# Reshaping an antibody against a Lachnospiraceae core-binding domain

The target was a core-binding (CB) domain-containing protein from Lachnospiraceae, possibly just one domain of it.

Target sequence: MREYESCFALLIRDFIAYRKASGRWNEASYGPNLRVFDRFCAMNYPDSVHLTQEMVDRWCRQRDSETNNSCRSRIYVVYSFIKYLR

Starting antibody Fv: VH: EVQLQQSGAELVRPGASVKLSCTASGFTYTDVPMHWVKQRPEQGLEWIGRINRKLGITRYAPKFQDKATITADTSSNTAYLQLSSLTSEDTAVYYCTRMEFLGDYIYSYWGQGTTLTVSS VL: DIQMTQTTSSLSASLGDRVTISCRASQDISDNLNWYQQKPDGTVKLLIYYASNLESGVPSRFSGSGSGTDYSLTISNLEQEDIATYFCQQYSPYSWTFGGGTKVEIK

The site spanned the target's helical residues R39, M43, N44, E54 and R58 and loop residues Y45, P46, D47 and R63. Numbering is sequential along each chain, with no antibody scheme applied. Every structure and binding effect here came from calculation rather than experiment.

## Heavy-chain R50P+I57F+F101Y+G103A

We began in CDR-H2, where R50 formed a salt bridge with target D47 and I57 leaned on it. In CDR-H3, F101 contacted target M43 and N44, while G103 grazed V36 and R63.

This variant underperformed the starting design in silico. It had no reliable pose, perhaps because proline removed the salt bridge.

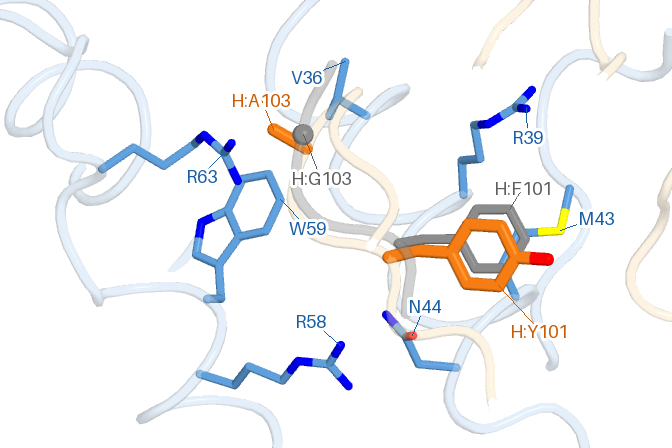
Heavy-chain F101Y+G103A near M43, N44 and R63, with old side chains gray, new ones orange and target residues blue. These views use one predicted model apiece and draw its polar contacts as dashes; some don't hold up in repeat predictions, and the text doesn't count them.

## Heavy-chain Y29N+D31K+G103D, light-chain S92D

In CDR-H1, Y29 rested on target E54 and R58, and D31 sat near E54 despite their like charges. G103 and light-chain S92 made only glancing contacts.

The combination was computed to be unfavorable. Its pose was uncertain, so any benefit from reversing D31's charge could not be seen.

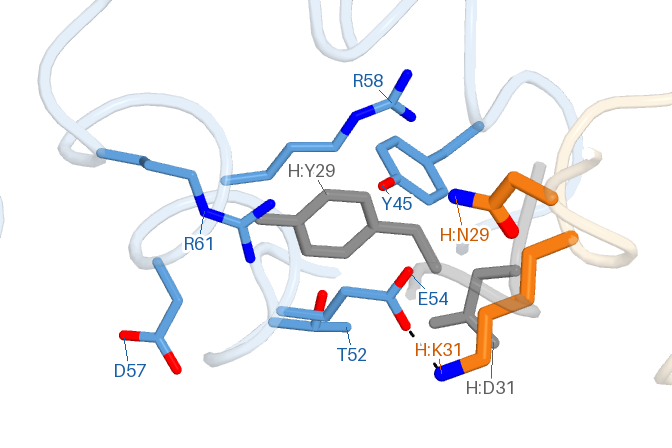
Heavy-chain D31K+Y29N near target E54 and R58.

## Heavy-chain V32A+G103L, light-chain N32K

Heavy-chain V32 and G103 hardly reached the target, whereas light-chain N32 hydrogen-bonded to its R39.

The computed effect was neutral. L103 met target W59, R63 and R74, and K32 paired with E5, possibly just offsetting the lost hydrogen bond. The starting design remained the current lead.

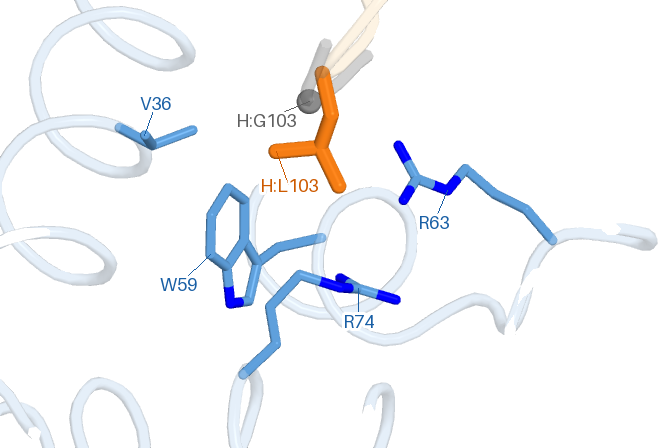
Heavy-chain G103L near target W59, R63 and R74.

## Heavy-chain F101Y+L102G, light-chain Y50N

Here F101 lay against target M43 and N44, L102 against R63, and light-chain Y50 against R39.

In silico, little changed. Y101 hydrogen-bonded to target R39 and G102's backbone to R63, but N50 lost contact. Gains and losses may have cancelled.

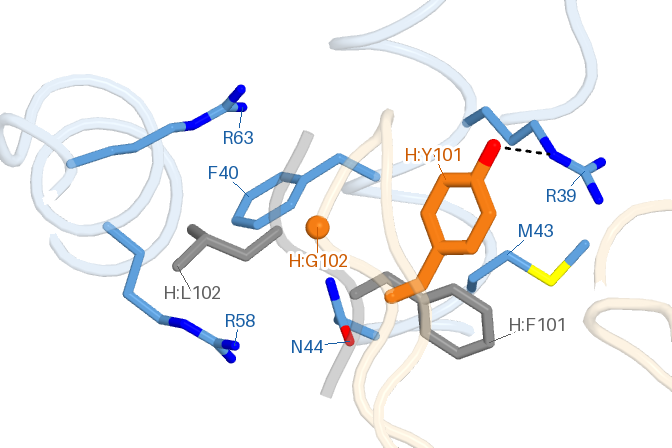
Heavy-chain F101Y+L102G near target R39, M43 and R63.

## Heavy-chain L102I+G103Y, light-chain P93L

L102 rested on target R63, G103 brushed it, and P93 in CDR-L3 covered A42 and M43.

This variant matched the current lead in silico. Y103 reached target W59, R63 and R74 and hydrogen-bonded to E66, while L93 traded M43 for P46. Position 103 apparently had room for bulk without clearly rewarding it.

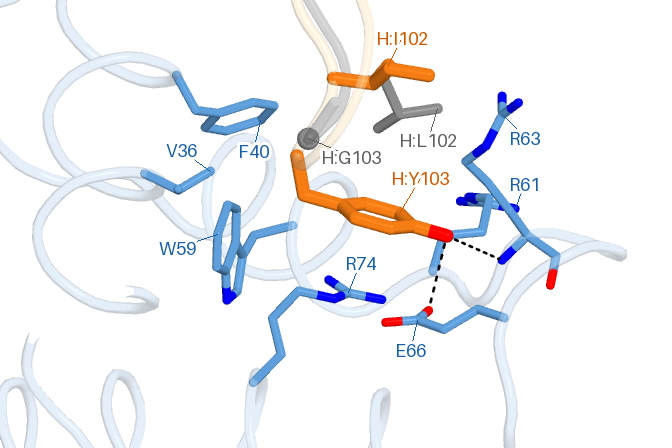
Heavy-chain G103Y+L102I near target W59, R63 and E66.

## Heavy-chain T30V+R50K, light-chain Y91W+P93V

T30's backbone bonded to target E54, and R50 paired with D47. Light-chain Y91 skimmed target R39, and P93 met A42 and M43.

These replacements were computed to be strongly unfavorable, with no dependable pose. Lysine kept the charge but may have lacked arginine's reach, and the light-chain changes were equally suspect.

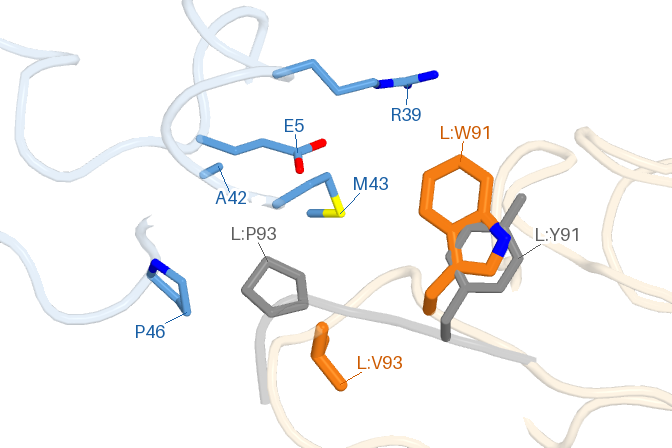
Light-chain P93V+Y91W near target R39, A42 and M43.

## Heavy-chain T30N+N52Q+L102V

T30 had its backbone bond to target E54, N52 scarcely touched D47, and L102 contacted R63.

The variant was computed to be about even with the current lead. The longer Q52 hydrogen-bonded to target S48 and the D47 backbone, but N30 lost the E54 bond, plausibly an even trade.

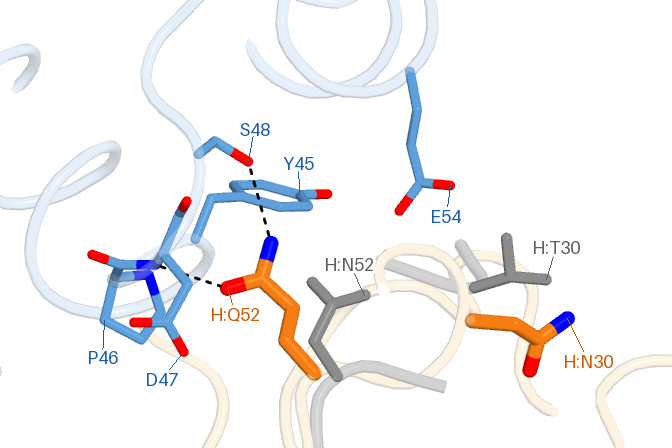
Heavy-chain N52Q+T30N near target D47, S48 and E54.

## Heavy-chain F101L, light-chain N32Q+Y91L+S92T

F101 lay on target M43 and N44. Light-chain N32 bonded to target R39, while Y91 and S92 were peripheral.

Again the computed result was level. The pose shifted and Q32 bonded to target E5. L101 kept the backbone hydrogen bond to N44, suggesting that a ring was not essential there.

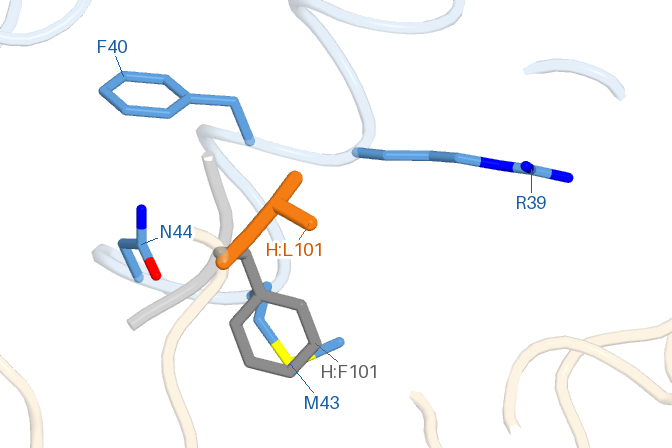
Heavy-chain F101L near target F40, M43 and N44.

## Heavy-chain N52P+E100K+Y105L, light-chain N32R

N52 grazed target D47, E100 formed a salt bridge with R58, Y105 bonded to S65, and light-chain N32 to R39.

This set underperformed badly in silico and could not be placed confidently. New positive charges facing the target's arginines may have been repelled.

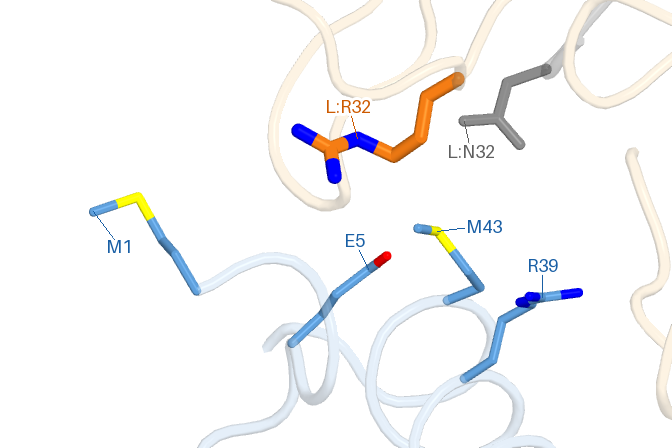
Light-chain N32R near target E5 and R39.

## Heavy-chain D31N+V32F+F101Y

D31 sat against target Y45 and the similarly charged E54. V32 only skimmed N44, Y45, E54 and R58, and F101 contacted M43 and N44.

The variant outperformed the starting design in silico and became the current lead. N31 kept the backbone bond to target E54, F32 settled against N44, Y45 and R58, and Y101 retained its predecessor's contacts. Relieved repulsion and fuller packing probably helped, though neither was tested alone.

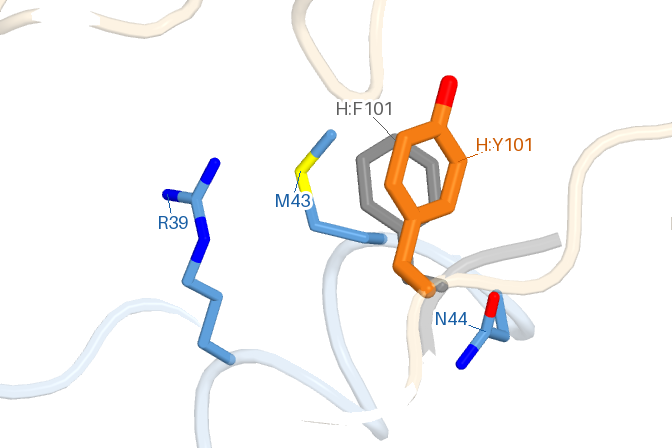
Heavy-chain F101Y near target M43 and N44.

## Heavy-chain Y29L+Y101M+G103F

Y29 now spanned target E54, D57, R58 and R61. Y101 met M43 and N44, and G103 brushed V36 and R63.

The change was computed to be unfavorable. M101 and F103 both found packing partners, but the pose moved, L29 disengaged, and heavy-chain T30 and N31 lost their bonds to target E54. Loosening CDR-H1 may have outweighed the gains.

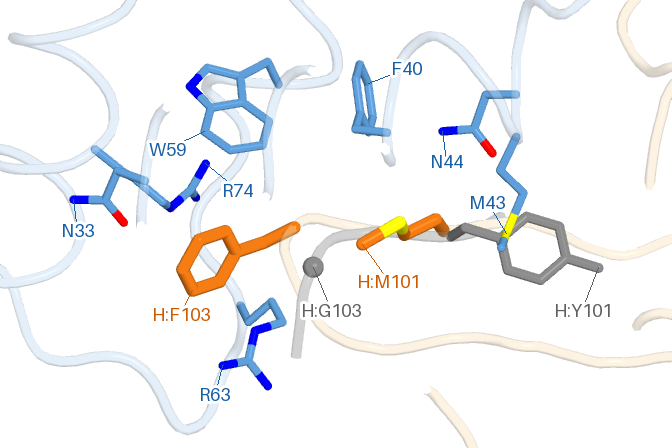
Heavy-chain Y101M+G103F near target M43, W59 and R63.

## Heavy-chain Y101N+L102A, light-chain Y50F

Y101 covered target M43 and N44, L102 leaned on F40 and R58, and light-chain Y50 just reached R39.

In silico, the variant underperformed by a wide margin. No trustworthy pose emerged; shrinking both CDR-H3 residues possibly removed too much nonpolar surface.

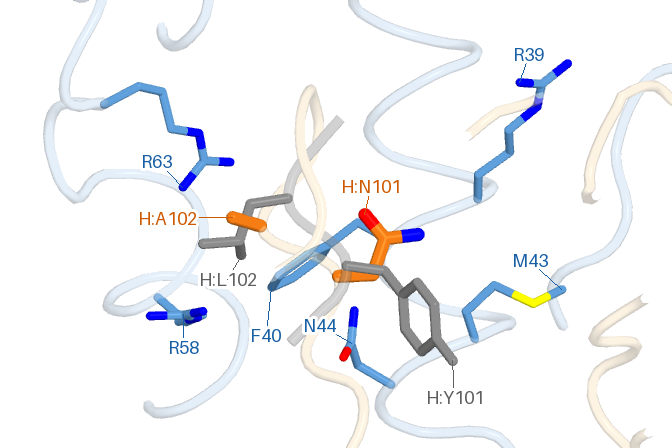
Heavy-chain Y101N+L102A near target F40, M43 and N44.

## Heavy-chain R50L+L102R+Y107F

R50 paired with target D47, L102 contacted F40, R58 and R63, and Y107 hydrogen-bonded to D64.

The computed effect was highly unfavorable, and the pose unresolved. Losing two polar links and placing arginine among the target's arginines could each have contributed.

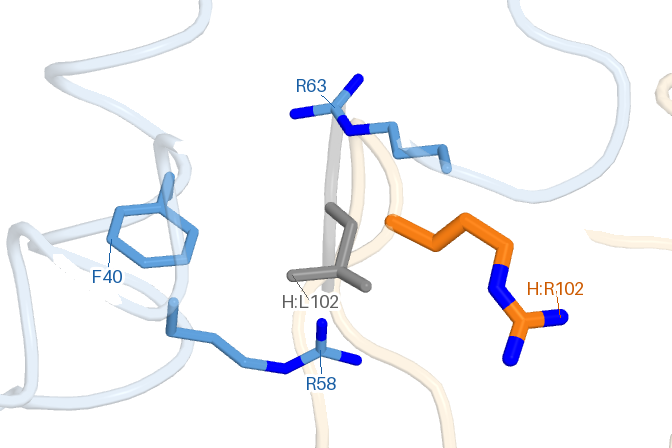
Heavy-chain L102R, overlaid on the earlier pose, near target F40, R58 and R63.

## Heavy-chain N52K+L102F+G103E, light-chain Y50F

Of these residues, only L102 was firmly engaged, at target F40, R58 and R63.

The variant fell far below the current lead in silico. Without a credible pose the cause stayed unclear, since the new charges seemed suited to nearby target D47 and R63.

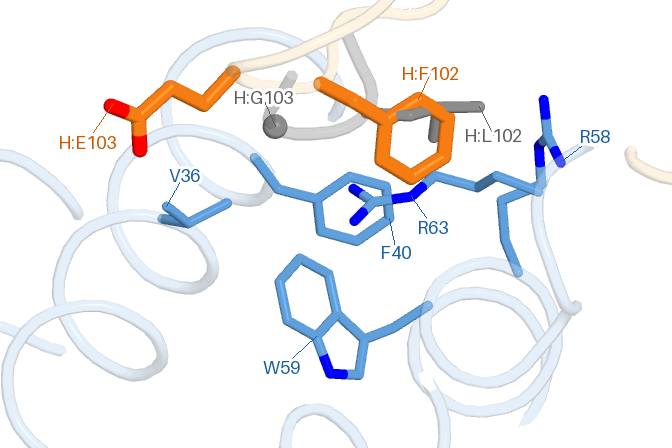
Heavy-chain L102F+G103E near target F40, R58 and R63.

## Heavy-chain Y29W+R53L+Y101F, light-chain S30N

Y29 lay across target E54, D57, R58 and R61, and Y101 on M43 and N44. R53 and light-chain S30 had no lasting contacts.

This combination was computed to be favorable and became the current lead. Light-chain N30 hydrogen-bonded to target E5 and the E3 backbone, and heavy-chain N31 exchanged its backbone bond to E54 for a side-chain one. F101 kept its partners, while W29 and L53 had none. The light-chain foothold may explain the gain, but was not isolated.

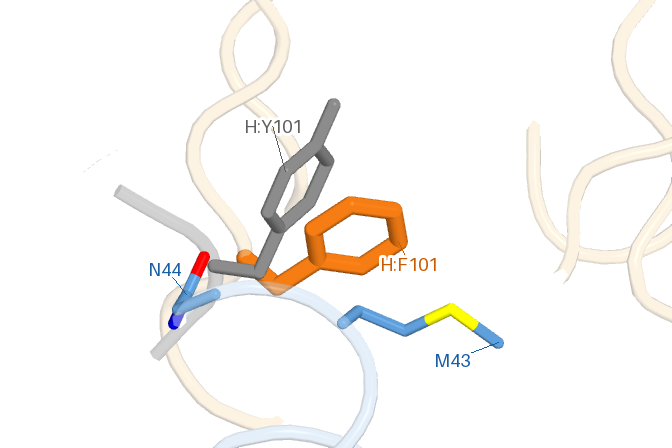
Heavy-chain Y101F near target M43 and N44.

## Heavy-chain R50L+F101P, light-chain N32L+Y91W

R50 held target D47, and F101's backbone bonded to N44. Light-chain N32 now bonded to target E5, and Y91 rested on M43.

The variant underperformed severely in silico, with no convincing pose. Leucines could not supply those polar links, and proline, lacking a backbone NH, may have disrupted the N44 bond.

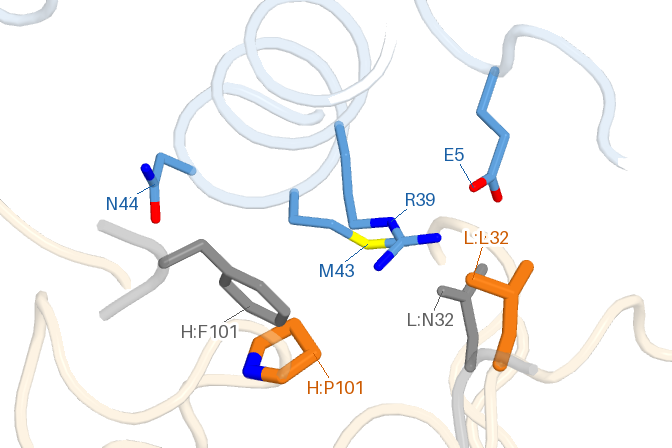
Heavy-chain F101P and light-chain N32L, overlaid on the earlier pose, near target E5, M43 and N44.

## Heavy-chain W29Y+L102I+G103Q

W29 had no stable partner, while L102 and G103 lightly touched the region around target R63.

The computed outcome was a tie. Q103 hydrogen-bonded to target R63 and met W59 and R74, and Y29 regained R58. Heavy-chain F32 lost target Y45, perhaps offsetting these additions.

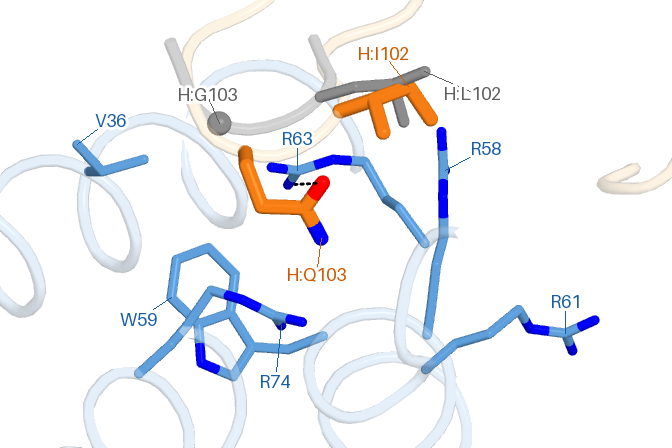
Heavy-chain G103Q+L102I near target W59, R63 and R74.

## Heavy-chain T30D+L102I+G103Q

T30 no longer contacted the target steadily, and L102 and G103 still only brushed it.

This variant outperformed the current lead in silico and replaced it. Q103 again bonded to target R63 and leaned on R74, but D30 found no partner. Because the same CDR-H3 pair had just tied in another combination, the contacts did not explain the gain.

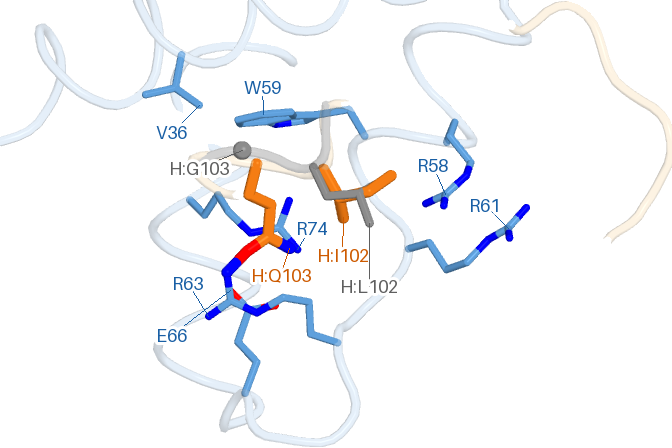
Heavy-chain G103Q+L102I near target R58, R63 and R74.

## The overall best design

That last variant was the best, far outperforming the start in silico, with a moderately confident predicted interface. It carried heavy-chain Y29W+T30D+D31N+V32F+R53L+L102I+G103Q and light-chain S30N.

Final sequence: VH: EVQLQQSGAELVRPGASVKLSCTASGFTWDNFPMHWVKQRPEQGLEWIGRINLKLGITRYAPKFQDKATITADTSSNTAYLQLSSLTSEDTAVYYCTRMEFIQDYIYSYWGQGTTLTVSS VL: DIQMTQTTSSLSASLGDRVTISCRASQDINDNLNWYQQKPDGTVKLLIYYASNLESGVPSRFSGSGSGTDYSLTISNLEQEDIATYFCQQYSPYSWTFGGGTKVEIK

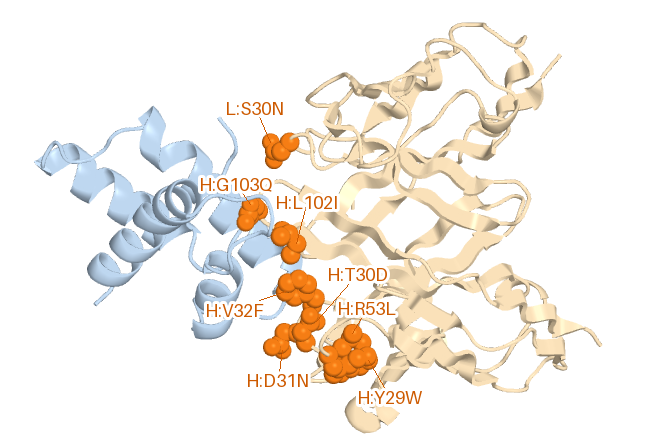
The final complex, with target pale blue, binder pale orange and changed side chains as orange spheres.

## What this target wanted

The predictions favored a hydrophobic residue at heavy-chain 101, with phenylalanine or tyrosine in every lead, covering target M43 and bonding through its backbone to N44. Light-chain Y91 and P93 flanked that methionine. They also favored heavy-chain R50 opposite target D47: every variant replacing it did worse, though always with other changes.

In CDR-H1, the preferred arrangement was neutral, polar N31 beside target E54 and aromatic F32 against N44, Y45 and R58. Heavy-chain 102 tolerated isoleucine, valine or glycine, and glutamine at 103 offered a hydrogen bond to target R63. Light-chain N32 and Y50 supplied polar partners for target E5 and R39.

The predictions cautioned against prolines at heavy-chain 50, 52 or 101, positive charges at 100 or 102 facing target R58, and acidic residues at 103. Those warnings all came from combined replacements and remained inferences. Extra contacts alone often brought no predicted gain.